The target is a FadR family transcriptional regulator from Acidobacteriota. Its site is a largely hydrophobic helical surface, edged by charged residues and a basic, proline-containing loop.

Target sequence: MVPSVQTRRKPPADTRVTAKLIRSIKRLISTGAIVPGAKFPPERELAKEFGVNRASLRQALKVLEIMGVLTQRVGDGTYLSASAETILKEPLDFLILLDDLSHHELMETRMTVEPELAARAAERATTEDPVSLRRAIAAMENCRTNQERLEADLAFHQCIFRASGNRICHLLFNVIHRSVLTSMSQLSTRVPLDRPLTFHKRIFAAIQQRNPQDARRQMLEHIADTQMLLASASK

Starting minibinder, 79 residues: SLSPREERKAFLTKVKEIIESGKSDALQKILDAIEEFKKHPANNADMNYYAFMILYMYVAESDAEGAIDVIDQGLKRLS

The predicted pose of the binder on its target:
């Protein structure tokens, strides 16, 4: 028997109203009553609408601000964050670190999903996507530091995730990819720049040609090469 | 003076004590402590995550012991 599962902990006395307000605000977001980047109604109006005093509402808004859901602009008002990525970045970064997710599991997940996102990008890319992909390739060609190289590599994959049209994958895989790149940078100041760049150019060409099968294959080969390089790196 | 690691431990310990106090003003004290520490040079991405999870457990889940479990995990990693 696991006592914590069978014994409900007593709620803190001072959080019940704030927790209810946070759930109400989540409903406003989920129903589209407040959209990303939009300004919240004034606190007085929100407090009246929810039937609570302004101090309780202000606490709930502060909790949400610390969690990255909203931003208060001094002298202006309170704004919902412009993207879900901003909200998820901190907790997803740490979730990967805290759970000690294996390097192998991260790469296995990438090999399962990212080639299909590249195939979808080849089918769905808009006129802006090739421009962004070419820019990321040029940034890698011209990088002078390992940090610039990592940013260019991340930017390339981010463009593909966006071009795939799957926004959930875009959000989640930005975090996963950053974790893999961080591990790679710790091991791979010796990794030749030309190998990843060659794969990026092949993937880009497949996407430009609207060839999903080639895009899938080139991305799979790229990730497999990365996995091989990480596996061969010394401890 | 305290090292950044000791500052992080002190922050987590302070928040734990606030939660364990059970006082009616605990949430406000937690918020004040988090806001103060976010300005501190010792703050980093891990500490931002702990602040997020402490508030998620304490407020959104109404689970004071869950918030303490988050803190204890952070203290273990800093030890």

Initially, binder helix 2 lies against target Q59, K62, V63 and I66, while helix 3 reaches from target P12 across M67 to F94 and L98. All structures and effects here are computed predictions, untested by experiment. Each trial mutates the parent sequence, the best binder so far.

What does E to Q at position 65 do? It is predicted to be neutral, so the parent sequence stays. Binder E65, in helix 4, only grazes target R9, and the uncharged glutamine makes no lasting contact, suggesting there is little to lose.

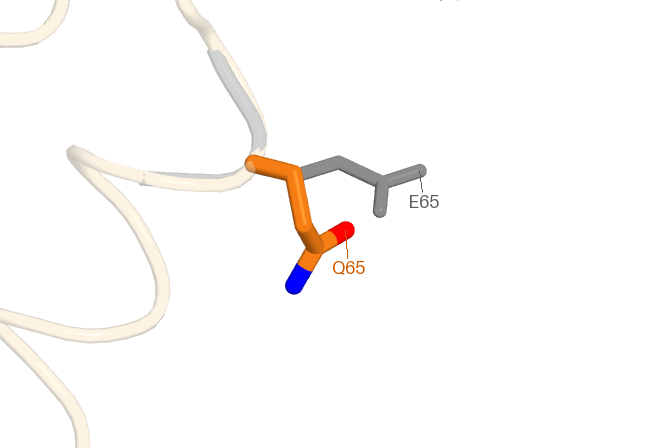
E to Q at position 65, old binder overlaid on the new pose, with the old side chain gray, the new orange, and no target residue (blue elsewhere) near enough to draw. These views use one predicted model apiece and draw its polar contacts as dashes; the discussion ignores those that don't recur across predictions.

How does L to Y at position 27 fare? It is predicted to be strongly deleterious and is dropped. Binder L27, in helix 2, rests against target Q59. With tyrosine the binder cannot be placed reliably, perhaps because the larger ring fits awkwardly.

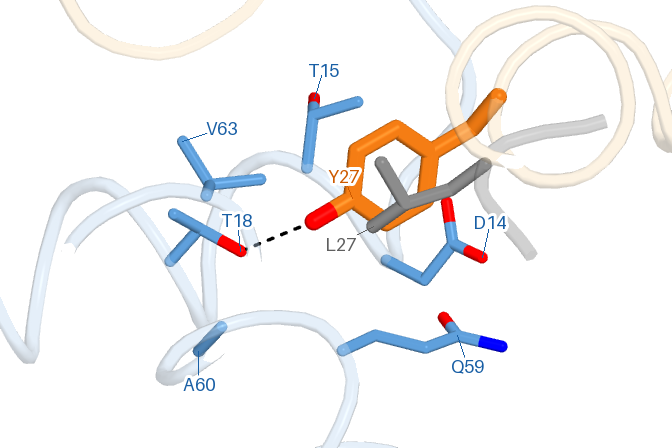
L to Y at position 27, near target T15, T18 and Q59.

What about V to Y at position 59 with R to W at position 77? The pair is computed to be highly unfavorable and is discarded. Binder V59 (helix 3) meets target T18, and binder R77 (helix 4) meets target L98. The mutant's placement is uncertain, and either bulky ring could be responsible.

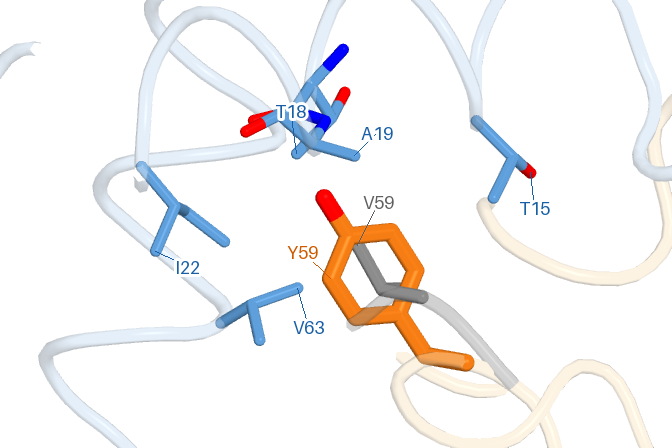
V to Y at position 59, near target T18, A19 and I22.

What follows from E to D at position 65? It is predicted to boost binding and enters the parent sequence. Where glutamate only brushes target R9, aspartate nestles against R8 and R9, forming a salt bridge with R9 and a hydrogen bond to its backbone. Binder D63 also pairs with target R8, and binder A64 bonds backbone to backbone with target R9. The shorter acid probably lets the basic loop settle closer.

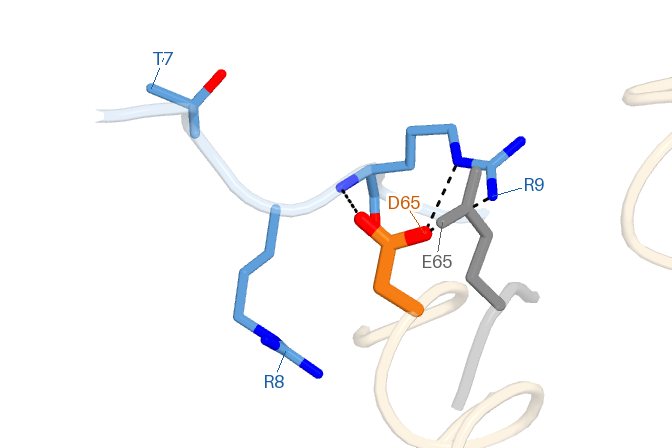
E to D at position 65, beside target T7, R8 and R9.

How do G to W at position 22 and Y to F at position 49 perform? Together they are predicted to be neutral, and neither is kept. Binder loop position 22 trades a glancing touch on target P12 for packing against R9. In helix 3, binder F49 retains tyrosine's contacts with target P91, F94 and L98, suggesting that these depend on the ring.

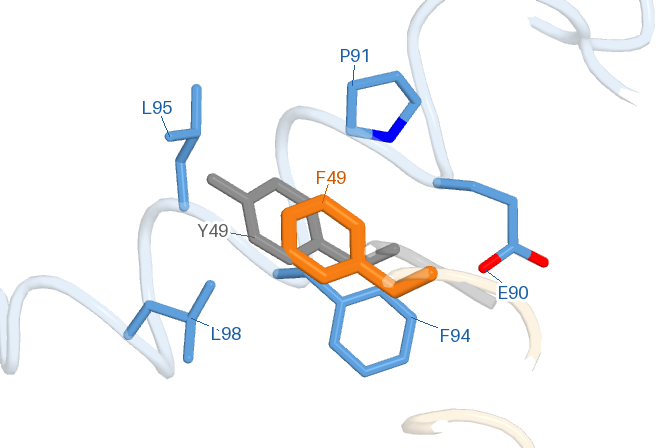
Y to F at position 49, facing target P91, F94 and L98.

Does D to N at position 46 matter? It is computed to be neutral and is left out. Binder D46, in helix 3, skims target F94 and L97, and asparagine skims only L97, so the charge seems unimportant.

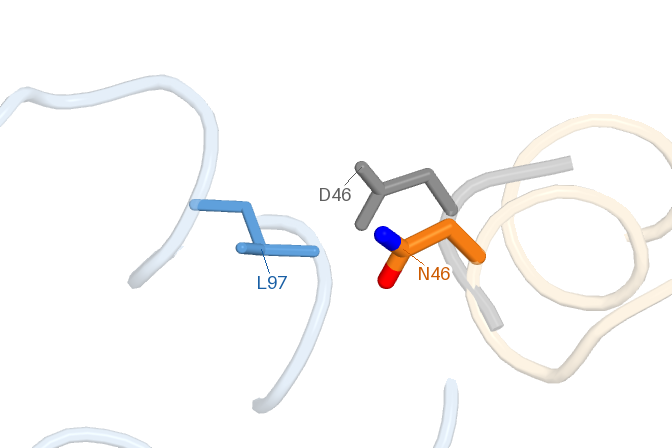
D to N at position 46, near target L97.

What happens with A to L at position 60? This mutation is predicted to be beneficial and is carried forward. Binder A60, in helix 3, has no stable contact, whereas leucine reaches target I22 and M67, plausibly burying more hydrophobic surface.

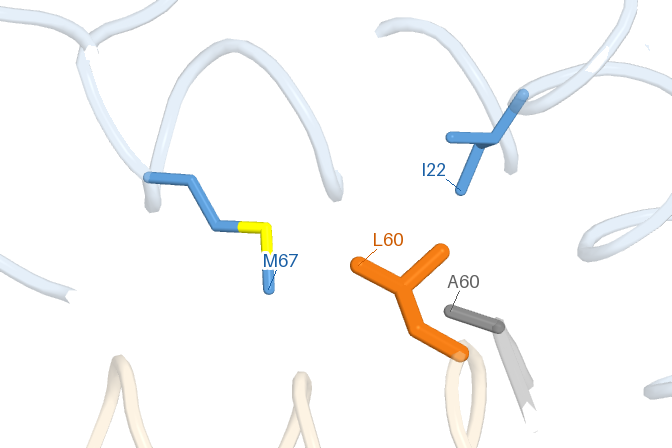
A to L at position 60, with target I22 and M67.

And E to D at position 20 with D to I at position 65? They are predicted to diminish binding sharply and are rejected. Binder position 20, in helix 1, stays off the target either way. Isoleucine loses aspartate's salt bridge and hydrogen bond to target R9, and binder A64 loses its backbone bond, making position 65 the likelier cause, though it is not isolated.

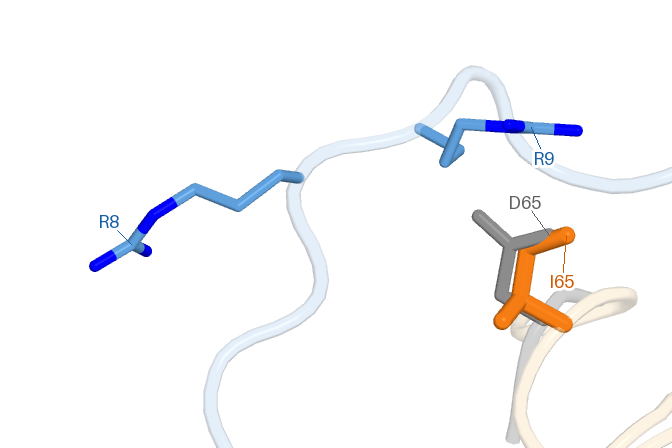
D to I at position 65, beside target R8 and R9.

What if L to Y at position 27 accompanies Q to L at position 28? The combination is computed to be unfavorable and is dropped. Binder Y27 keeps leucine's current contacts with target T15, T18 and Q59, adds D14 and hydrogen-bonds to T18. However, binder L28 replaces a hydrogen bond to target Q59 with simple packing, and binder L31 leaves target V63. These losses may outweigh the gains.

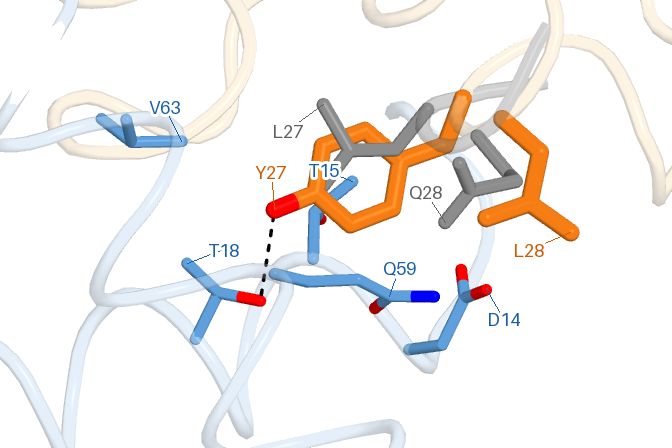
L to Y at position 27 and Q to L at position 28, near target T18 and Q59.

How do D to E at position 46 and S to G at position 62 fare? The pair is computed to be favorable, and both join the parent sequence. Binder position 46 goes from no persistent contact to grazing target F94 and L98, while loop position 62 still skims target R9, K10 and P11. Binder E35 gains packing against target K62. These small shifts do not explain the gain or single out either mutation.

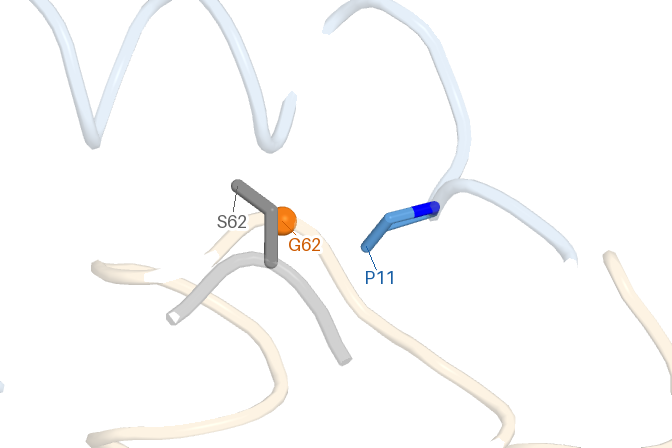
S to G at position 62, near target P11.

What does D to E at position 69 change? Predicted binding is about the same, so aspartate stays. Either acid at this helix 4 position forms a salt bridge with target R8, apparently regardless of length.

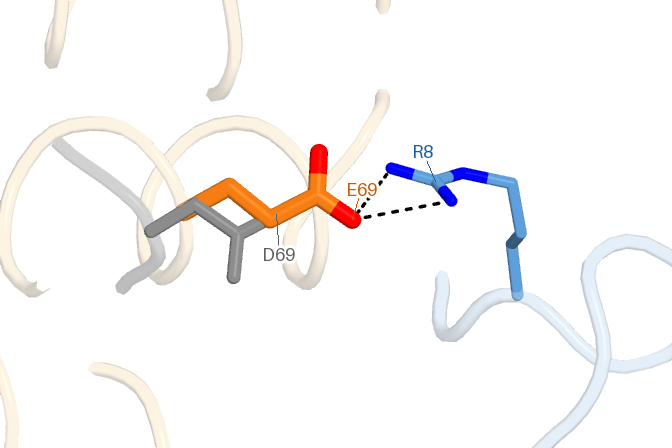
D to E at position 69, beside target R8.

What comes of F to R at position 52? It is predicted to be neutral and is not adopted. Binder F52, in helix 3, lies against target M67 and P91. Arginine contacts target I66 and M67, hydrogen-bonds to the backbones of I66 and I87, and forms a salt bridge with E90. Lost packing by binder L55 and L60 may offset these polar gains.

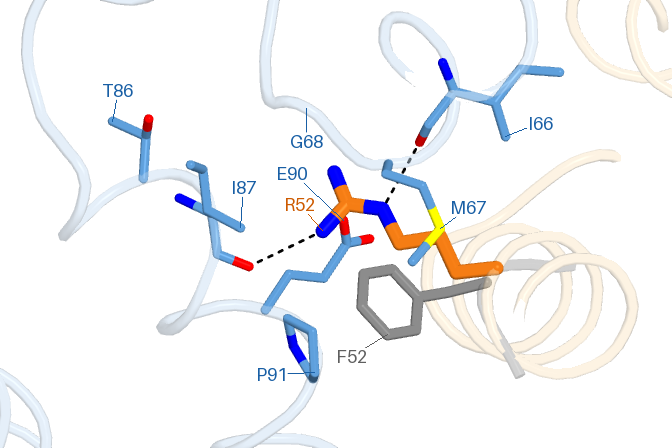
F to R at position 52, among target I66, M67, I87 and E90.

How about G to F at position 62? The computed effect is neutral, and glycine remains. The ring turns light contact into packing against target K10, P11, T15 and R16, while binder L27 loses target T15. The contacts leave unclear why the added packing brings no benefit.

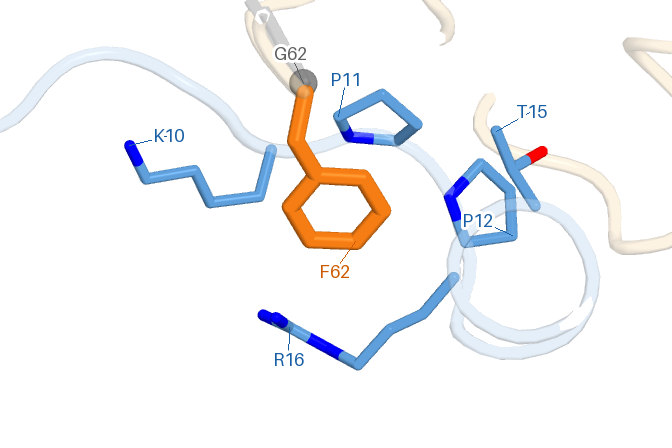
G to F at position 62, near target K10, P11, T15 and R16.

What do Q to H at position 28 and Y to Q at position 58 do? They are predicted to be deleterious and are set aside. Binder H28 still hydrogen-bonds to target Q59, now through its own backbone. Binder Y58, in helix 3, sits against target P11 and T15, whereas glutamine only brushes P12 and T15. Losing the ring may matter, but the effects cannot be separated.

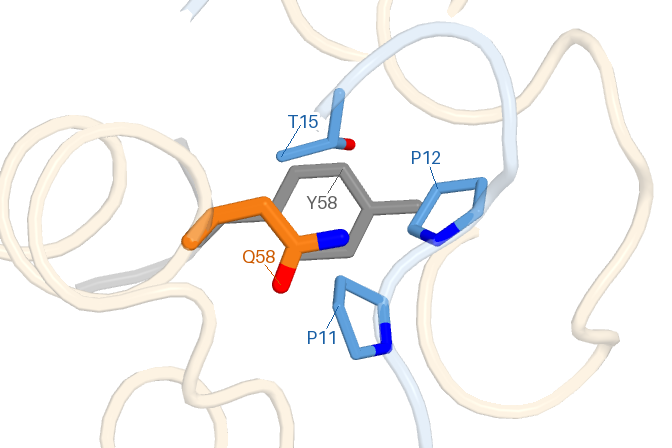
Y to Q at position 58, beside target P11, P12 and T15.

And F to M at position 52 with Y to V at position 58? This pair is predicted to diminish binding and is not kept. Methionine preserves contact with target M67 and P91, but valine meets target P12 instead of P11 and T15. Binder A64 and D65 also lose backbone hydrogen bonds to the target loop, hinting that tyrosine helps position it.

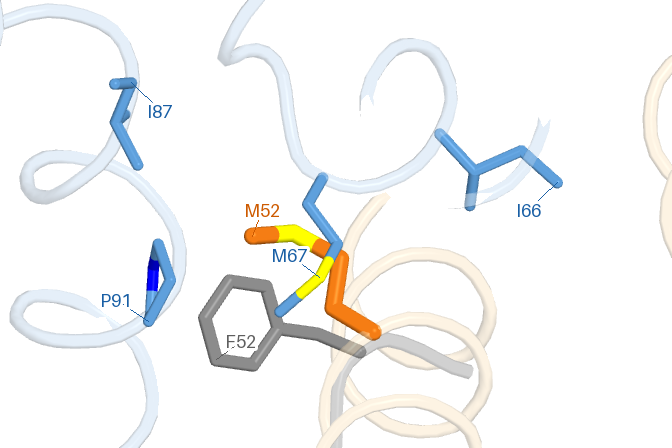
F to M at position 52, facing target M67 and P91.

What is the effect of A to Q at position 45? It is predicted to be neutral, so alanine stays. Binder A45, in helix 3, grazes target F94. Glutamine also reaches target E90, D93 and L97, but probably too lightly to matter.

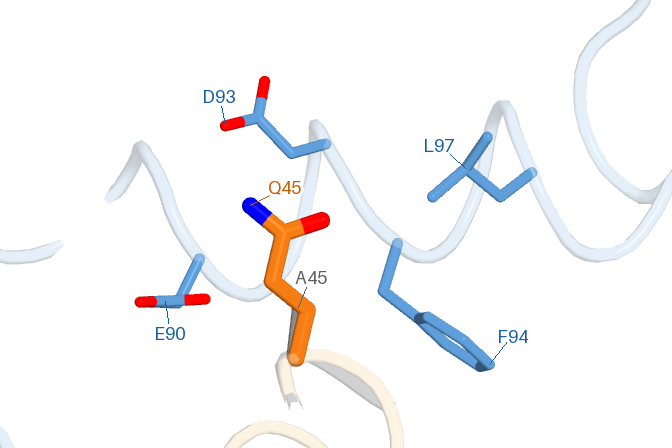
A to Q at position 45, near target E90, D93, F94 and L97.

The best design carries E46, L60, G62 and D65. It has a confidently modelled interface and is predicted to be far more favorable than the start.

Final sequence: SLSPREERKAFLTKVKEIIESGKSDALQKILDAIEEFKKHPANNAEMNYYAFMILYMYVLEGDADGAIDVIDQGLKRLS

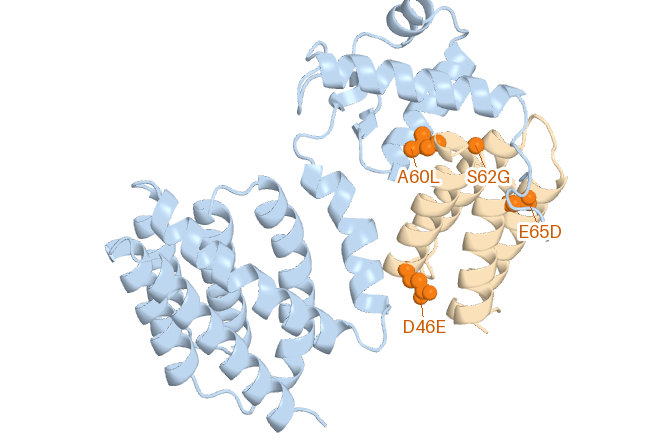
The final complex, target pale blue and binder pale orange, with side chains that differ from the start as orange spheres.

The predictions favor a hydrophobic center, with binder L31, I34, F52, L55, Y56 and L60 covering target I22, V63, I66 and M67, and binder Y49 against target P91 and L95. Position 60 prefers leucine to alanine, while position 52 also tolerates arginine. Around this center, binder Q28 hydrogen-bonds to target Q59 and binder E35 pairs with target K62. Target R8 and R9 favor acidic partners at binder positions 63, 65 and 69, specifically aspartate at 65, with either acid serving at 69.

The predictions argue against tyrosine at binder position 27 and, from paired mutations only, against large rings at 59 and 77 together, isoleucine at 65, or smaller replacements for Y58. Extra contacts at peripheral positions such as 45 and 62 bring no predicted gain by themselves.